# Shaping a helical minibinder against a chalcone isomerase family protein

How can a small helical protein cover a greasy patch while also satisfying the charges around it? Our target, a chalcone isomerase family protein from an unclassified Pseudoalteromonas, poses this problem with a site where aromatic side chains lie beside acidic and basic ones. The structures here are computed rather than measured, so every effect on binding is a prediction.

Target sequence: MFTRIFAATALLFTSFSSLASIDVVQRFIEQPKAVGETARMTYLFWDVYDATLYAPQGTYSEQQPFVLALRYLRDLDGKAIAERSIEEMQKQGFNDPELEKKWLQQMIAIFPDVSEDTTLYGVRNAAGYTEFYQGSNKIGEVQDPQFTRWFFNIWLGSKTSEPKLRAEILGLGSK

Starting 65-residue binder: MKSILKFVLIIMSPKGKSPREIYEELSKLYDYLKKKYEESGGNDEELKELLKEVRYMMEIVKKLI

The two are predicted to dock like this:
Amino acid sequence: MFTRIFAATALLFTSFSSLASIDVVQRFIEQPKAVGETARMTYLFWDVYDATLYAPQGTYSEQQPFVLALRYLRDLDGKAIAERSIEEMQKQGFNDPELEKKWLQQMIAIFPDVSEDTTLYGVRNAAGYTEFYQGSNKIGEVQDPQFTRWFFNIWLGSKTSEPKLRAEILGLGSK
Amino acid sequence: MKSILKFVLIIMSPKGKSPREIYEELSKLYDYLKKKYEESGGNDEELKELLKEVRYMMEIVKKLI
């Protein structure tokens, strides 16, 4: 009796988490579906966040809207997340000091400090811009398609520093 | 090397933690990296340098305890 109740409760929590993420996703994506799996970002022995990519009919394209949901598993400083984002772009070849300074200032202004269970959504909208949400609340926007490409390529680009994470997010490889 | 350590500090999120809490997390990191270094047969120069840097940070933080 209890074991079946716990199993049903676990499934309900999983379903509830999916439904909670659908609010923002449904705003921007027709017939939204996860592209791959929920992938855990682990660095050394630390679990940092769970990432899920949503796209129309579960098909990722740089030319279509999508939503990347990050559910954090530990406390991180928002400024440090912004600075790390610039470093990850640079690892992929980004080299524009004026845009770097501008984008860093924008991300510092947008990104909150996060804690366990904070969910941030990055949205590639129909115009090709990036909108940011914390839960269902919009916290900022960067109206620059170059930012959108470099930012989401941190996770989705072929030159990502985390190729195993990318493969899980995009549903690449045999399962 | 320094990029790895910078990211480690971000993930540890030392803001608001005591020197003892920071030391304990660095000690766990050291043990993890030492295990990886031993599994490499003691030939991984990058891990060897990272272990030195982590040990140095542990020594500095220990003085604050």

Initially, the binder's first helix lies against the target's Met41, Tyr43, Trp46, Val48, Arg74, Ala80, Arg84 and Glu87. Its second helix meets the target's Leu44, Phe45, Trp46 and Arg74. Each mutant is made from, and compared with, the best design so far, called the parent sequence.

## I10E

How does I10E change affinity for the target?

Result: It probably lowers it. The binder's Ile10 packs against the target's Ala80 and Arg84, whereas the glutamate mutant has no reliable modelled pose. Losing nonpolar contact may be the cost in this background. The parent sequence stays.

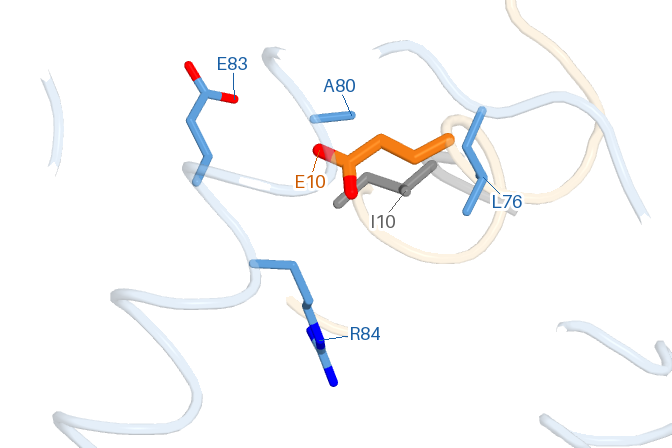
I10E near the target's Ala80 and Arg84, with the old side chain gray, the new one orange and target residues blue. The close-ups each come from a single predicted structure, whose polar contacts are dashed; the description keeps to bonds found in a majority of the models.

## I11L

Is the I11L mutant a worse binder than the parent sequence?

Result: No, it is predicted to be about equivalent. Like isoleucine, leucine touches the target's Tyr43, Trp46 and Val48 and keeps a backbone hydrogen bond to Arg74, although packing against that arginine goes. The two isomers seem similarly suited to this hydrophobic surface. Ile11 remains.

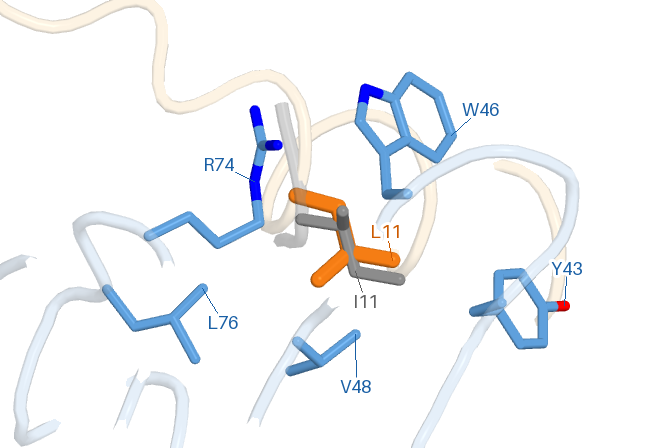
I11L with the target's Tyr43, Trp46, Val48 and Arg74.

## M12I

Is the interaction likely to be reinforced by M12I?

Result: Yes, likely reinforced. Both side chains rest on the target's Trp46, and the binder's Glu25 stops packing on that ring, so the contacts offer no clear explanation. Perhaps the less flexible isoleucine gives up less freedom on binding. M12I is carried forward.

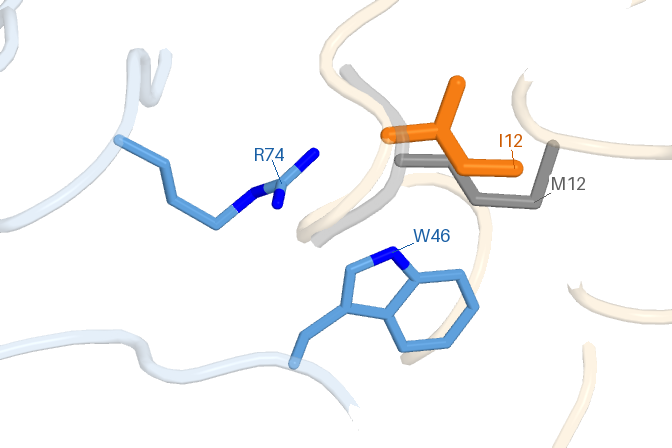
M12I with the target's Trp46 and Arg74.

## K6Y

What does K6Y do to affinity?

Result: It probably lowers it sharply. The binder's Lys6 forms a salt bridge with the target's Glu87, which neutral tyrosine cannot replace. The mutant cannot be placed with confidence, suggesting that this charge pair helps position the helix. Lys6 stays.

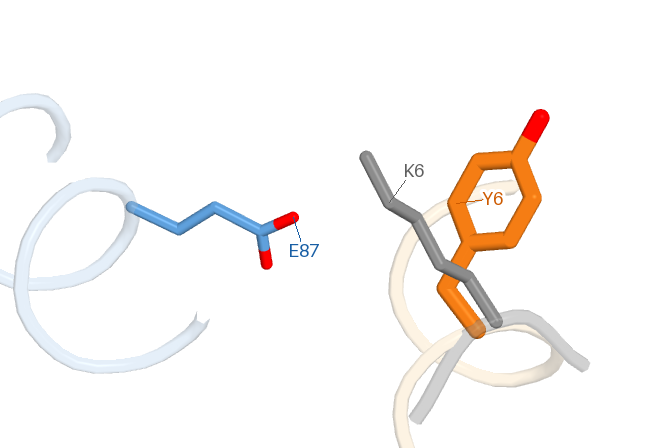
K6Y with the target's Glu87.

## I10E on the M12I background

With Ile12 in place, does I10E bind worse than the parent sequence?

Result: No, it is predicted to bind far better. Glu10 keeps isoleucine's contact with the target's Ala80 and forms a salt bridge to Arg84, despite the nearby acids Glu83 and Glu87. The binder's following loop also engages: Pro14 settles on the target's Asp75 and Leu76, and Lys15 gains a backbone hydrogen bond to Asp77.

Only M12I separates this background from the earlier one, so a mutation's predicted value can hinge on its neighbours. I10E joins the parent sequence.

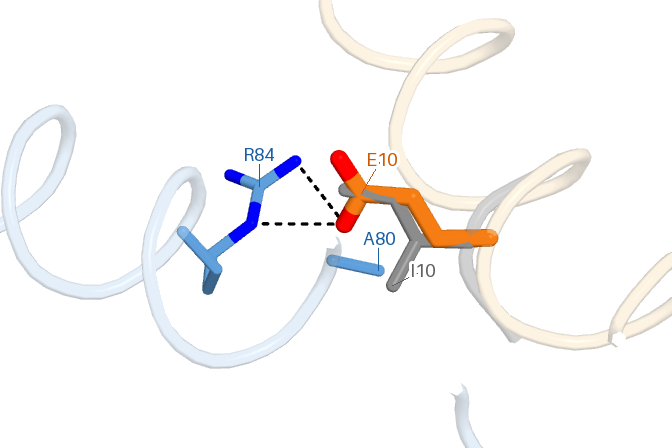
I10E with the target's Ala80 and Arg84.

## F7E+I11L

Is F7E+I11L likely to strengthen the interaction?

Result: No, it likely weakens it. The binder's Phe7 packs on the target's Met41, Tyr43 and Arg84. Glu7 gains a hydrogen bond to Tyr43 and a salt bridge to Arg84 but loses Met41, while Leu11 trades packing on the target's Arg74 for Val48. Since I11L was neutral earlier, suspicion falls on F7E, though this pair cannot settle the matter. Neither is kept.

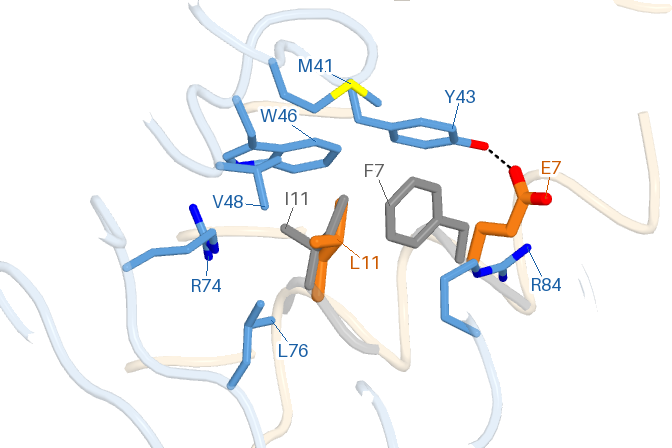
F7E+I11L with the target's Met41, Tyr43, Trp46, Arg74 and Arg84.

## M57L

How does M57L affect affinity?

Result: It probably leaves it about unchanged. Position 57 lies in the binder's third helix, and neither methionine nor leucine makes lasting contact with the target. The parent sequence stands.

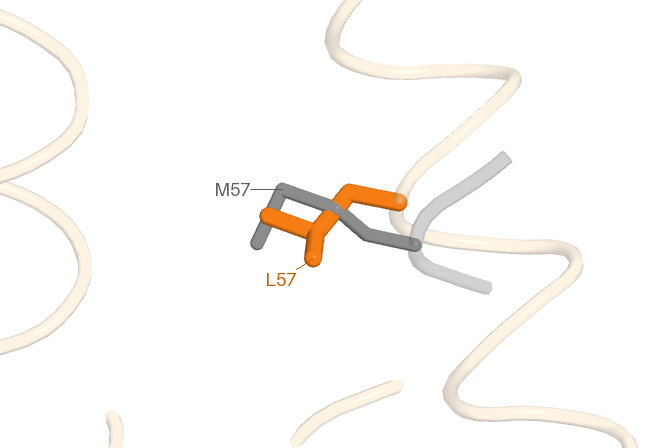
M57L, with no target residue close enough to be drawn.

## E25R

Is E25R worse at binding than the parent sequence?

Result: Yes, it is predicted to be far worse. Glu25, in the binder's second helix, hydrogen-bonds to the target's Trp46 and pairs with Arg74. Arginine would set positive charge against positive charge and remove the hydrogen-bond acceptor, which may explain why no dependable pose emerges. Glu25 stays.

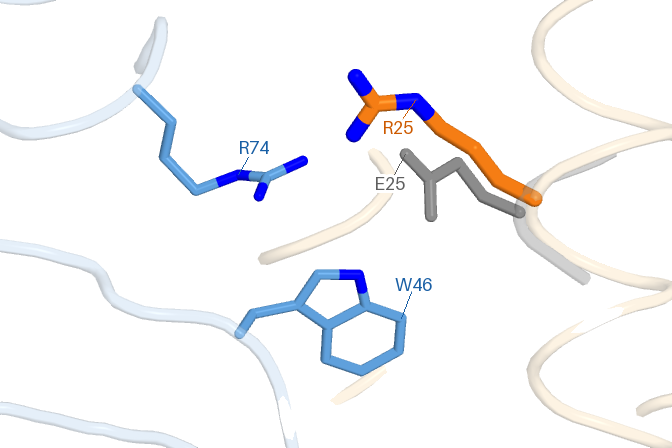
E25R laid onto the earlier design's pose, with the target's Trp46 and Arg74.

## K15F

Is K15F likely to reinforce the interaction?

Result: No, it likely undermines it severely. The binder's Lys15 forms salt bridges with the target's Asp77 and Asp113, besides its backbone hydrogen bond to Asp77. Phenylalanine holds no steady contact, and contacts along the binder's first helix rearrange. This acidic patch appears to call for a positive charge. Lys15 is retained.

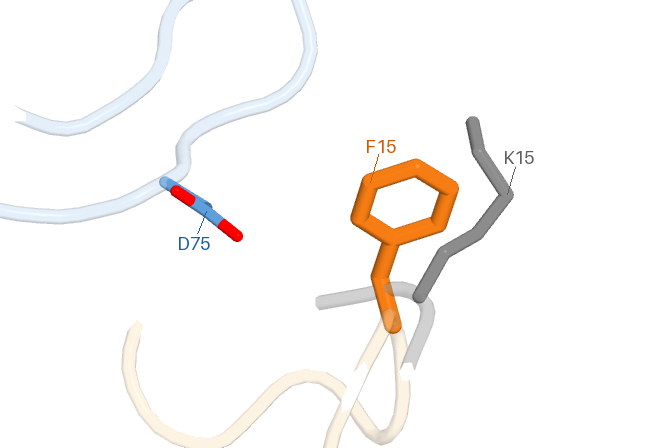
K15F with the target's Asp75, the old binder laid onto the new pose.

## E10M

How does E10M change affinity?

Result: It probably lowers it greatly. Methionine packs more broadly than glutamate, against the target's Leu76, Ala80, Ile81 and Arg84. But the salt bridge goes, as do the binder's Pro14 contacts and Lys15 backbone hydrogen bond. In this background, extra hydrophobic contact apparently cannot repay the loosened loop. Glu10 stays.

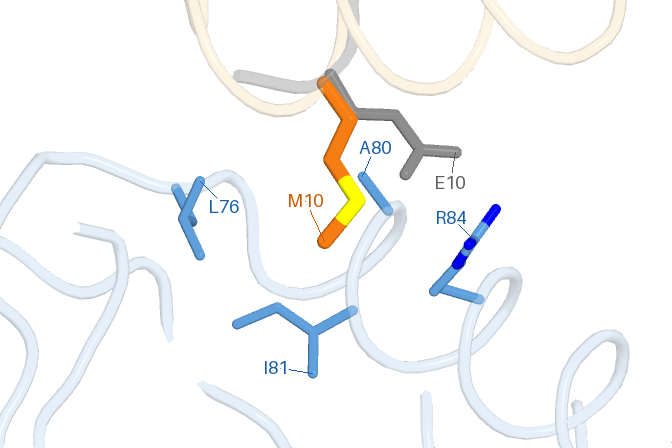
E10M with the target's Leu76, Ala80, Ile81 and Arg84.

## I11M

Does I11M bind less well than the parent sequence?

Result: Yes, it is expected to bind less well. Methionine keeps contact with the target's Trp46 and the backbone hydrogen bond to Arg74, but exchanges packing on Tyr43 and Arg74 for Leu76. Isoleucine and leucine both reach Tyr43, so a branched side chain may fit best. Ile11 remains.

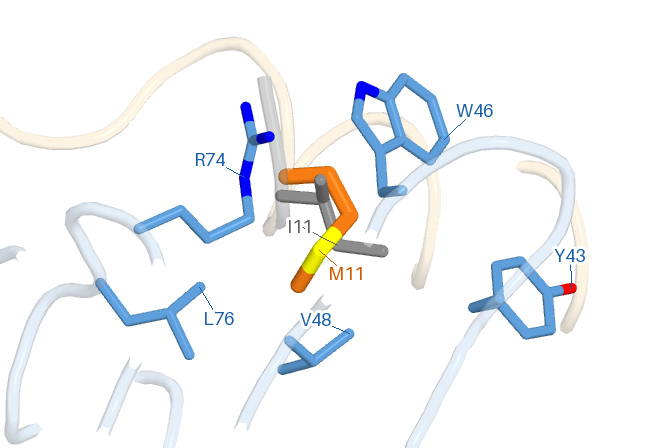
I11M with the target's Tyr43, Trp46, Arg74 and Leu76.

## K6T+K15Y

Is the interaction likely to gain from K6T+K15Y?

Result: No, it likely suffers heavily. The mutant removes the binder's charged partners for the target's Glu87, Asp77 and Asp113, and its placement becomes uncertain. Either mutation could be responsible, although the result agrees with the earlier single replacements at these positions. Both lysines stay.

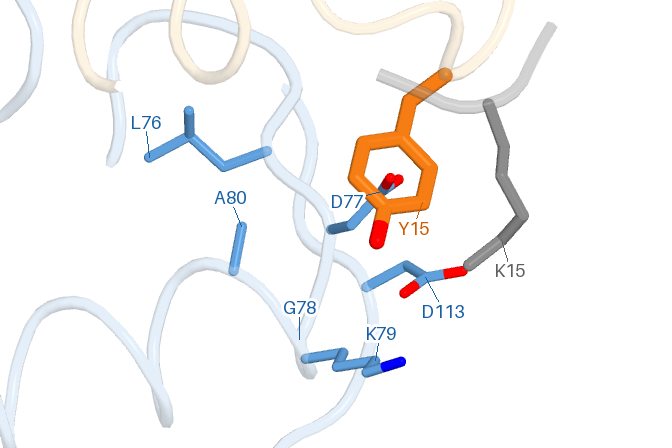
K15Y laid onto the earlier design's pose, with the target's Asp77 and Asp113.

## E25V

What does E25V do to affinity?

Result: It probably reduces it steeply. Valine can neither accept a hydrogen bond from the target's Trp46 nor pair with Arg74, and the model finds no convincing pose. Since valine is uncharged, repulsion alone is unlikely to explain this position: the carboxylate itself seems valuable. Glu25 is kept.

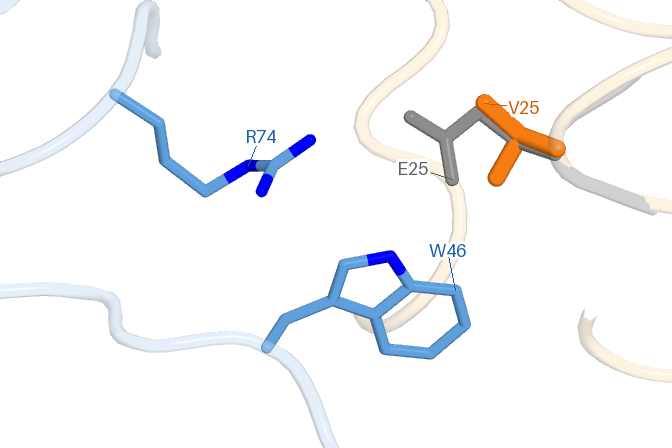
E25V laid onto the earlier design's pose, with the target's Trp46 and Arg74.

## P14G

Is P14G a poorer binder than the parent sequence?

Result: Yes, far poorer by prediction. Proline packs on the target's Asp75 and Leu76, while glycine only grazes that loop. The binder's Lys15 also loses its salt bridge to the target's Asp77. Proline's ring plausibly supplies both contact surface and the stiffness that aims the neighbouring lysine. Pro14 stays.

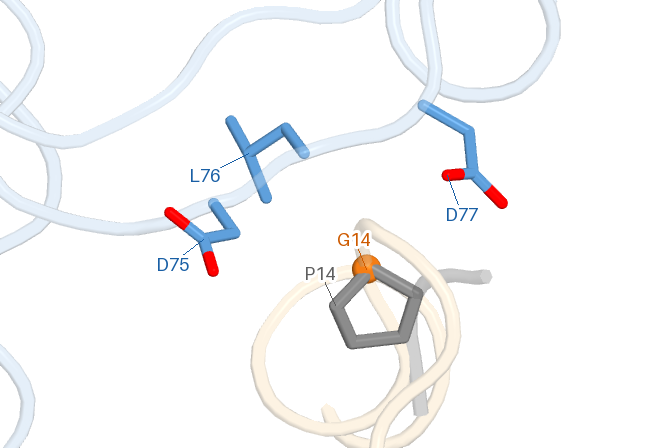
P14G with the target's Asp75, Leu76 and Asp77.

## V8A+M58K

Is V8A+M58K likely to reinforce the interaction?

Result: Yes, likely reinforced. Alanine, like valine, touches the target's Trp46, while position 58 in the binder's third helix has no steady target contact before or after. The binder's Ile4 gains a backbone hydrogen bond to the target's Tyr43, and Lys17 a salt bridge to Asp75, although the bridge from Glu10 to the target's Arg84 and the Phe7 contact with Met41 disappear.

A smaller side chain may let the helix sit closer, but neither mutation can be credited alone. Both are carried forward.

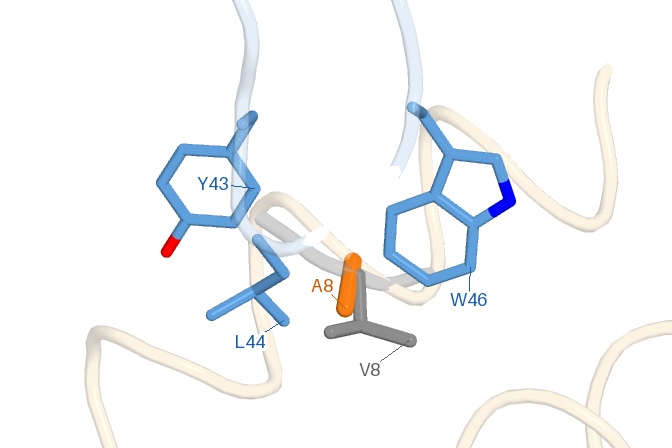
V8A with the target's Tyr43, Leu44 and Trp46.

## F7E

How does F7E by itself change affinity?

Result: It probably lowers it. Glutamate retains phenylalanine's contacts with the target's Tyr43 and Arg84 and adds a salt bridge to Arg84, but sits near the like-charged Glu88. Glutamate has now fared worse here in both backgrounds, suggesting that the aromatic ring is worth more than the ion pair. Phe7 stays.

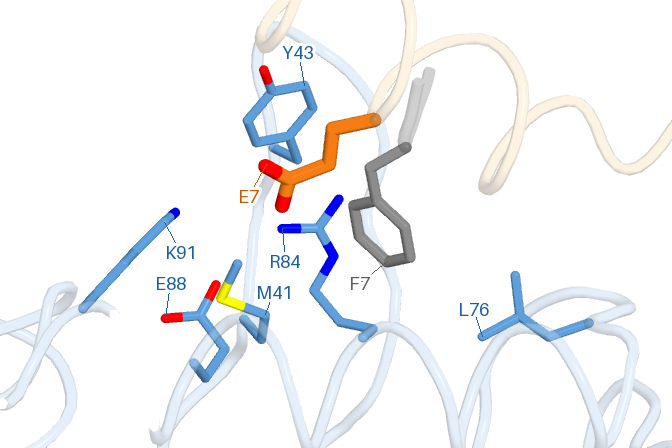
F7E with the target's Tyr43, Arg84 and Glu88.

## A8I

Is A8I worse at binding than the parent sequence?

Result: Yes, it is predicted to be worse. Isoleucine touches the target's Leu44 as well as Trp46, but the binder's Ile4 loses its backbone hydrogen bond to the target's Tyr43. That bond is also absent with Val8, so bulk here may hold the helix away from the strand. Ala8 remains.

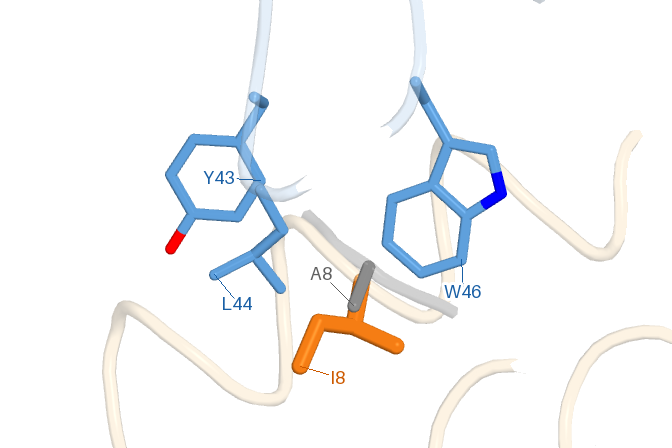
A8I with the target's Tyr43, Leu44 and Trp46.

## What does this target want from a binder?

The best design carries V8A+I10E+M12I+M58K. It has a confidently modelled interface and is predicted to bind far better than the starting sequence.

Final binder: MKSILKFALEIISPKGKSPREIYEELSKLYDYLKKKYEESGGNDEELKELLKEVRYMKEIVKKLI

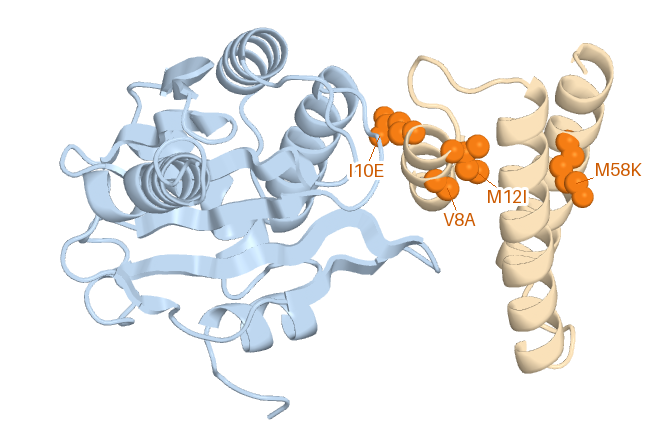
The whole final complex, with the target pale blue, the binder pale orange and side chains that differ from the start as orange spheres.

The predictions favor a closely fitted nonpolar core over the target's Tyr43 and Trp46: aromatic Phe7, branched Ile11 and Ile12, and probably a small residue at binder position 8. The binder's Lys28, Leu29 and Tyr32 cover the target's Phe45, though they go untested.

Around that core, they favor Glu25 to hydrogen-bond with the target's Trp46, and rigid Pro14 followed by positive Lys15 at the target's Asp75, Asp77 and Asp113. Glu10 is favored once Ile12 is present, and Lys6 is worth keeping, although neither holds a steady salt bridge in the final model.

The predictions argue against removing these charges, making the loop floppy, placing an acid at binder position 7, or adding hydrophobic bulk merely to touch more of the target.